The target, a PqqD family protein from Actinomycetes (possibly a single domain of it): MRVRRAPVLDEVVRGEEAVVLVQGQILRVSALAHSVRELTADWTDLGDLAVALAARHGEPEGDPVELLRAVVADLEAAGLVETESPSQP

The starting binder, a nanobody: QVQLQESGGGLVQAGGSLRLSCAASGGTSRIIVMGWFRQAPGKEREFVAASNGWNGRTYYADSVRGRFTISRDNAKNTVYLEMNSLKPEDTAVYYCAAATALLVDIYDPDEYAFWGQGTQVTVSS

In silico complex, binder last:
Amino acid sequence: MRVRRAPVLDEVVRGEEAVVLVQGQILRVSALAHSVRELTADWTDLGDLAVALAARHGEPEGDPVELLRAVVADLEAAGLVETESPSQP
Amino acid sequence: QVQLQESGGGLVQAGGSLRLSCAASGGTSRIIVMGWFRQAPGKEREFVAASNGWNGRTYYADSVRGRFTISRDNAKNTVYLEMNSLKPEDTAVYYCAAATALLVDIYDPDEYAFWGQGTQVTVSS
């Protein structure tokens, strides 16, 4: 699985968080979500993303790839990132 | 779906202690923040304490700081609230709550996606 930040109309960074303008709505972006977007300007492998996030925020308890997959799914549903799954087995 | 199950509530005299537990199941990888809110009769639900599992930070309402301690066991997907020096004004239904990575304001109950059924804590004088 690869992840890329979704395009937004405008973005204002405030400290570790951000505010984005997308489809006429203002969305607040948490520090974790902002880090994911910063690290995924281009398509980024989920495993590489997990390593980069751990360098910024420390390692979570448990399987970091499994946890990040769930985070990415919630961010995608909110329109903050895009995902690309392998089309083949 | 994420489900939260509280335990440990009860009746205790002022000055006493209780330990609440909240176990999460189903889709627990989505949970970034776990915490506690409480609601006294006729009042709005208020923030008590929370633990962010990614940055390791803990947060407390001013009214409980120094008396309550939140802790988290990520391997068990369980959060605990140690309540010491209990006062009659701590009487309320205590709700476990959890939030995803979308949470921005840890104090805002509307940003928590998952809720338990609540456990009653009664502190008698």

The site was largely helical, with target L32, L53, L67, V71 and A78 offering nonpolar surface beside the acidic D74. A strand contributed R28, and loops supplied S30, P60 and E61. Residues are numbered sequentially along each chain, without an antibody numbering scheme. Every structure and effect on binding described here came from computation rather than experiment. Each step made one or more swaps in the reference, meaning the best design up to that point.

The first step was V104T in the binder's CDR3, where the valine rested against target R28 and S30. The predicted outcome was a large loss of affinity. The variant could not be placed reliably on the target, and the starting design remained the reference. Threonine is nearly the same shape as valine, so the trouble may have been a hydroxyl where a methyl group had fitted.

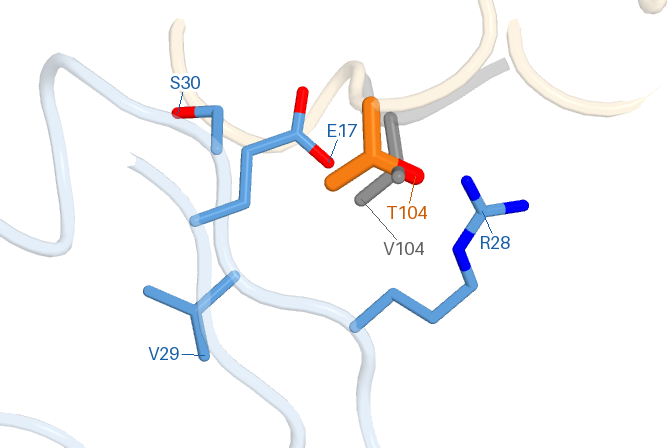
V104T near target E17, R28, V29 and S30, with the old side chain gray, the new one orange and target residues blue. Dashes in these pictures mark polar contacts in a single prediction; a bond that most other predictions lack is treated as absent in the text.

Next came A101P, also in CDR3. The alanine touched target V71 and hydrogen bonded through its backbone to target S30. The swap probably impaired binding severely. No dependable bound arrangement emerged, and alanine stayed. Proline lacks an amide hydrogen and restricts the backbone, either of which could have disrupted the link to S30.

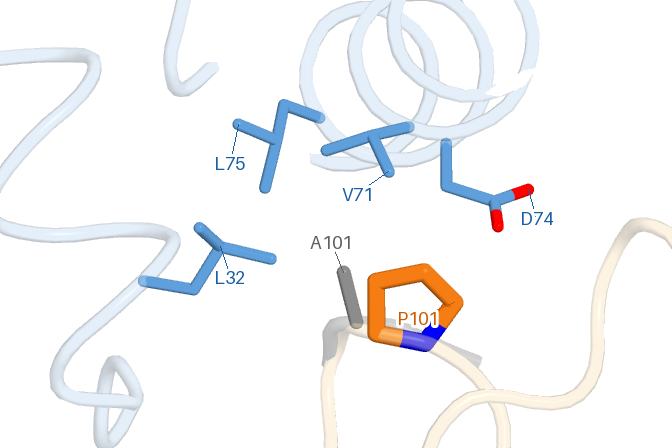
A101P beside target L32, V71, D74 and L75.

V104H returned to the binder valine lying against target R28 and S30. For this variant, the predicted strength of binding shrank sharply. Its position on the target was uncertain, and the swap was dropped. Histidine is larger than threonine but also polar, so both results suggested a preference for a compact nonpolar side chain.

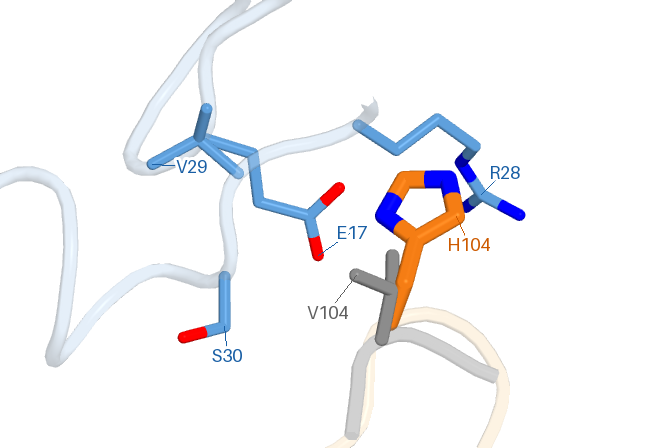
V104H laid onto the earlier design's pose, near target E17, R28, V29 and S30.

In CDR2, G53R put a long side chain where glycine had made no lasting contact with the target. Grafting it onto the reference improved the modelled grip. The arginine hydrogen bonded to the backbone of target E61 and lay against target L67. It likely helped by offering both a polar tip and a hydrocarbon stem at a previously unused position. This variant became the reference.

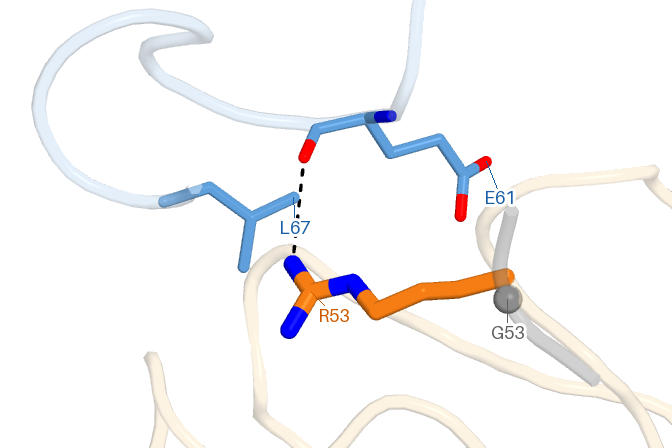
G53R with target E61 and L67.

L102F enlarged the CDR3 leucine that touched target A78. The computed result was a steep drop in affinity. The phenylalanine reached target D74, L75 and L80 as well as A78, so the wider contact did not explain the result. The rigid ring may have crowded the loop or sat unfavorably near the acid. Leucine was retained.

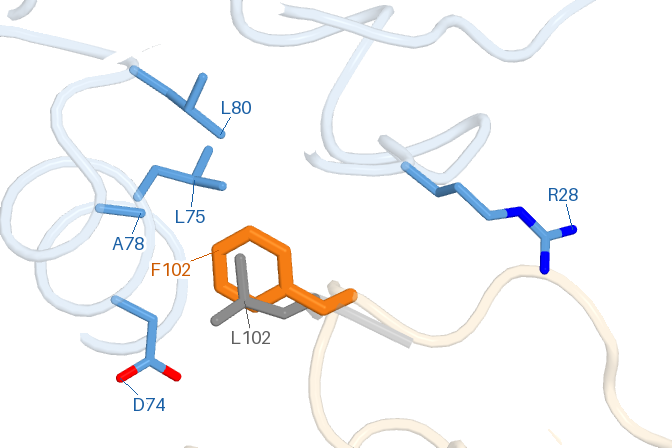
L102F among target R28, D74, L75, A78 and L80.

The following step combined I32F, V104S and I106T. In the binder, I32 of CDR1 touched target V71, V104 met target R28 and S30, and I106 of CDR3 had no regular contact. Together the swaps probably weakened binding greatly. The complex could not be modelled with confidence, and all were discarded. Serine fitted the pattern of polar residues faring poorly at 104, but no swap could be blamed individually.

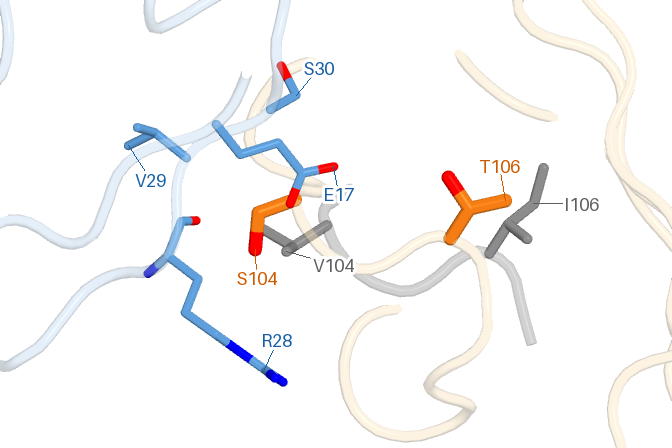
V104S and I106T, with target E17, R28, V29 and S30.

T100F replaced a CDR3 threonine that sat against target D74. The expected strength of binding fell a long way. No convincing pose was found, so the reference stood. A bulky ring beside a carboxylate may have been a poor substitute for a small polar side chain.

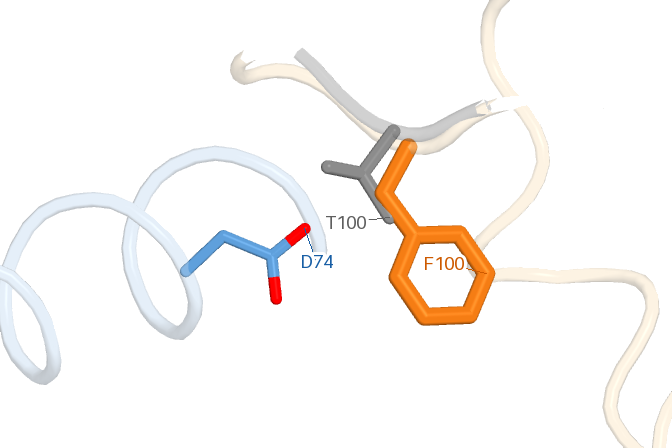
T100F beside target D74.

R30W, W54M and L102W were then made together. Binder R30 in CDR1 formed a salt bridge with target D74, and binder L102 touched target A78. Binder W54 in CDR2 spread across target L32, L53, H57, P60, L67 and L68. Adding this set loosened the predicted grip drastically. The binding mode became unclear, and none of the swaps was kept. Losing a charge pair, shrinking a broad nonpolar contact and enlarging position 102 were all plausible causes that this step could not separate.

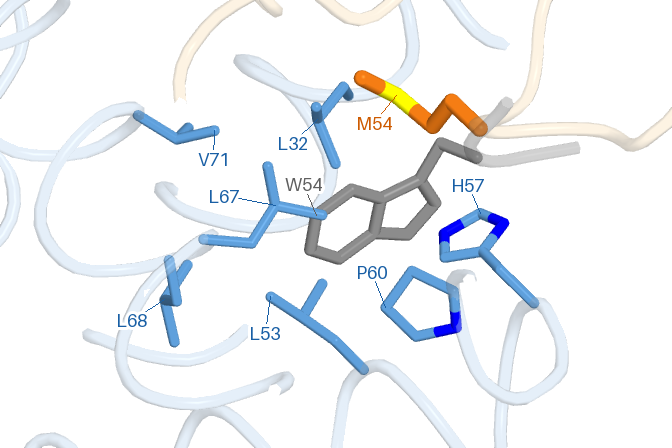
W54M laid onto the earlier design's pose, among target L32, L53, H57, P60, L67, L68 and V71.

I32V trimmed one carbon from the binder isoleucine that touched target V71. The prediction was a gain of affinity. The valine contacted target L32 instead, keeping the interaction nonpolar, and perhaps its smaller size let the surfaces settle together more comfortably. The new reference carried both G53R and I32V.

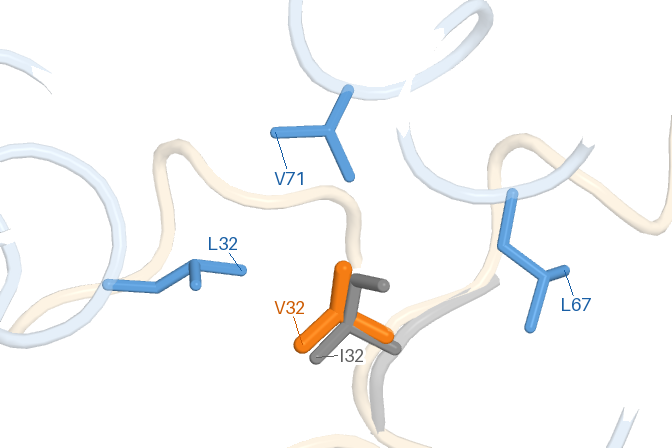
Binder swap I32V near target L32, L67 and V71.

D105S changed a CDR3 aspartate that only grazed target R28. It probably impaired binding. Serine grazed the same residue, so the contacts offered no explanation, although a negative charge near the arginine might have helped from a distance. Aspartate remained in place.

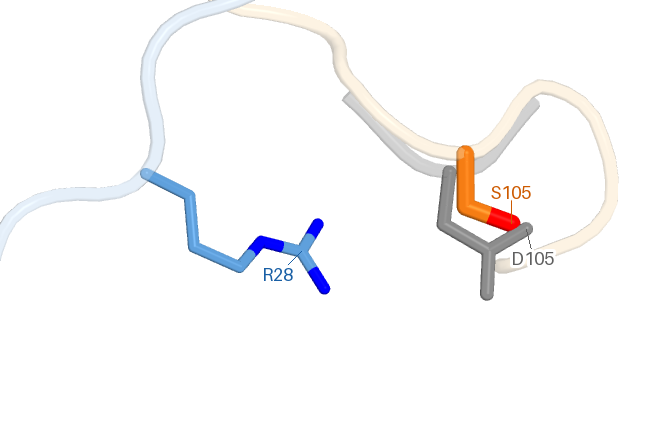
D105S near target R28.

A101G removed the binder methyl group that touched target V71, at the residue whose backbone bonded to target S30. Modelled binding strength declined steeply. The hydrogen bond survived and binder L102 picked up target L75, but the contact from 101 to V71 disappeared. That loss, or glycine's extra flexibility, was the likely cost. Having fared far better than either glycine or proline, alanine was kept.

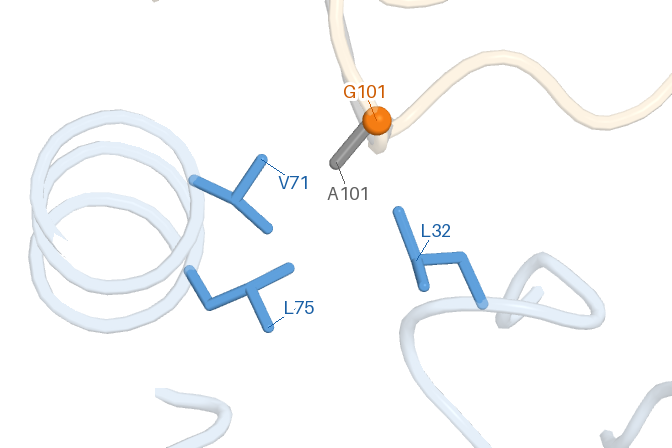
A101G with target L32, V71 and L75.

Another step joined S29P, A99G and E111D. Binder S29 in CDR1 touched target L67. In CDR3, A99 had no consistent contact and E111 formed a salt bridge with target R28. Grafting these onto the reference tightened its predicted grip. P29 touched target E66 as well as L67, G99 still made no steady contact, and D111 kept the salt bridge. Binder R53 also gained a hydrogen bond between its own backbone and that of target E61. Proline may have steadied CDR1 against the helix, but the gain belonged to the set, which was carried forward whole.

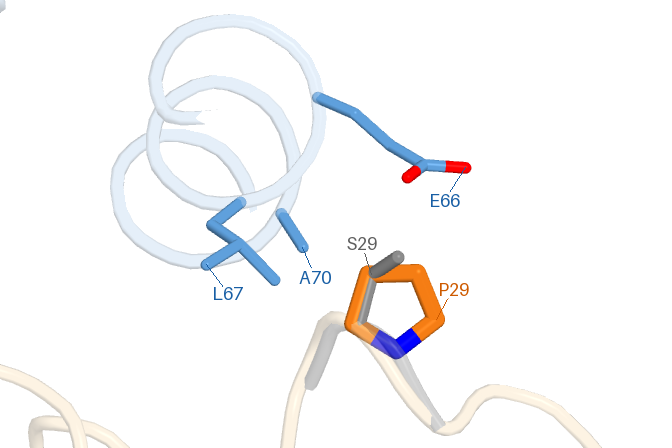
S29P beside target E66, L67 and A70.

R53F exchanged the binder arginine that touched target L67 and bonded to the backbone of target E61 through both its side chain and its main chain. The computed outcome was a loss of affinity. Phenylalanine merely brushed target P60 and kept none of those interactions. Its ring could not donate a hydrogen bond, which likely mattered beside this loop. The reference was unchanged.

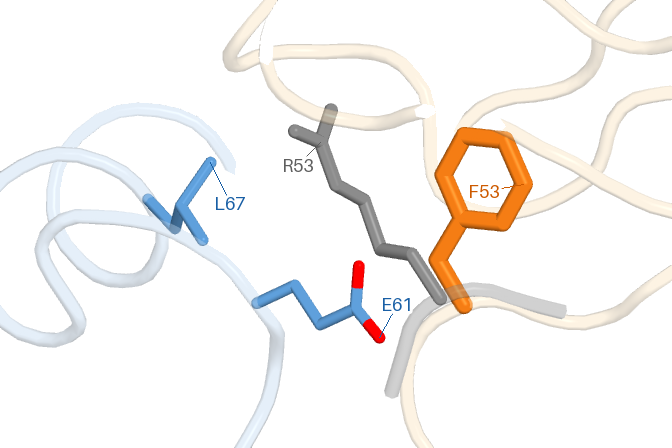
R53F near target E61 and L67.

R30Q neutralized the binder arginine paired with target D74. This swap probably weakened binding. Glutamine still hydrogen bonded to D74, but binder T100 lost its contact there. Target E61 also lost its backbone bond with binder R53 and a salt bridge that the reference made through framework R72. The charge pair therefore seemed to help seat the wider interface, and arginine stayed.

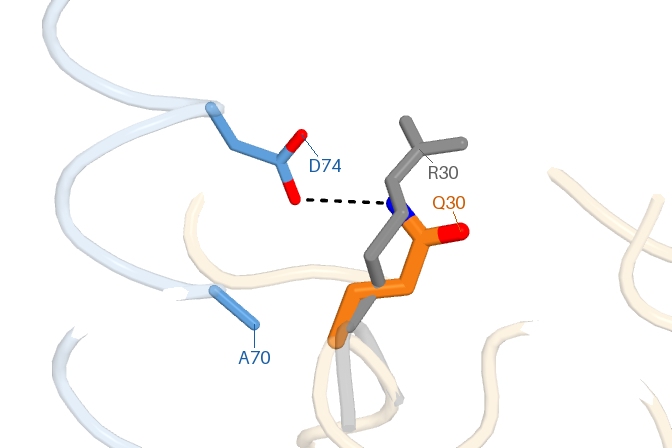
R30Q with target A70 and D74.

D111E restored the original glutamate in place of the binder aspartate bridging to target R28. The predicted strength of binding persisted at about the same level. Glutamate made only glancing contact with R28, and binder W54 lost touch with target L53. The reference kept aspartate, but this reversal suggested that the earlier combined gain owed more to S29P, A99G or both.

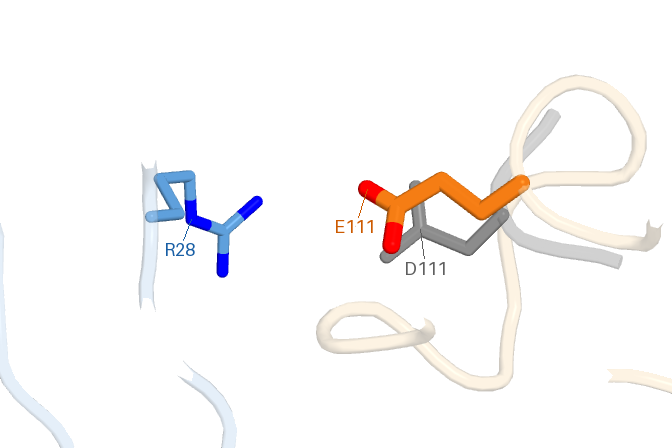
D111E near target R28.

D111G removed that same side chain, the partner of target R28, altogether. Introducing it left the modelled grip essentially unchanged. Glycine made no sustained target contact, and the bridge from binder R72 to target E61 also vanished. Both salt bridges thus appeared dispensable here, perhaps because water competed for the charges. With nothing gained, D111 remained.

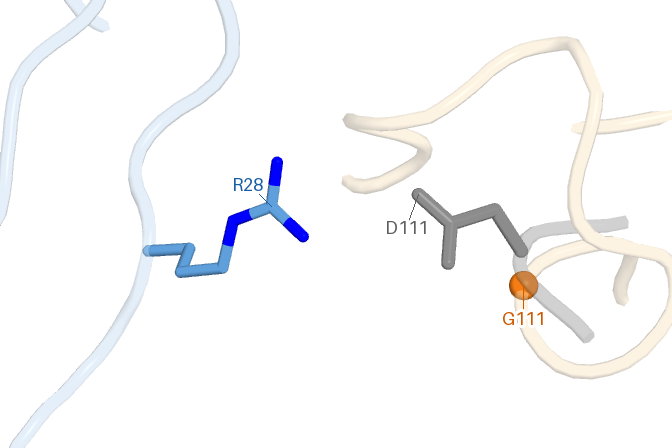
D111G near target R28.

R53M put methionine in place of the binder arginine that bonded to the target E61 backbone and leaned on target L67. The predicted outcome was a large loss of affinity. The variant had no trustworthy placement and was set aside. Methionine is long and flexible but, like phenylalanine, has no side-chain hydrogen bond donor, which pointed to arginine's polar tip as the useful feature.

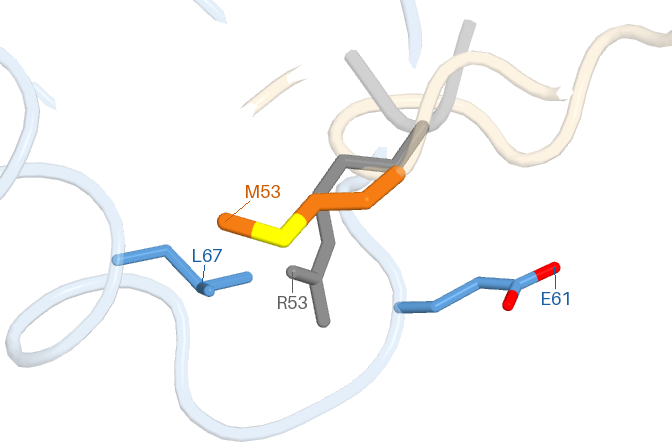
R53M near target E61 and L67.

The best design overall carried S29P, I32V, G53R, A99G and E111D. It was predicted to bind far better than the start, with a confidently modelled interface.

Its sequence: QVQLQESGGGLVQAGGSLRLSCAASGGTPRIVVMGWFRQAPGKEREFVAASNRWNGRTYYADSVRGRFTISRDNAKNTVYLEMNSLKPEDTAVYYCAAGTALLVDIYDPDDYAFWGQGTQVTVSS

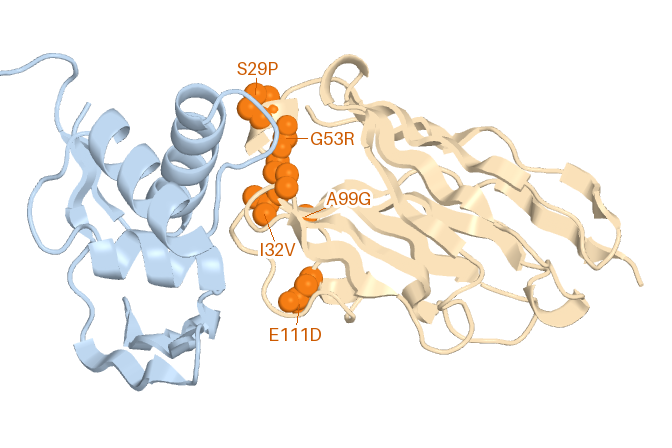
The whole final complex, with the target pale blue, the binder pale orange and side chains that differ from the start shown as orange spheres.

For this target, the predictions favored a close-fitting nonpolar surface held by a few polar anchors. The anchors were binder R30 paired with target D74, binder R53 donating a hydrogen bond to the target E61 backbone, and the backbone of binder A101 meeting target S30. An acid at binder 105 was also preferred over serine, whereas position 111 tolerated either acid or glycine.

The favored nonpolar side chains were mostly modest in size: binder V32 against target L32, A101 against target V71, L102 against target A78, and V104 against target R28 and S30. Binder W54 covered the patch around target L53, P60 and L67, though it was never changed alone, and P29 and G99 were supported only as part of a set. The predictions argued against phenylalanine at binder 100 or 102, proline or glycine at 101, polar residues at 104, nonpolar replacements at 53 and losing the positive charge at 30.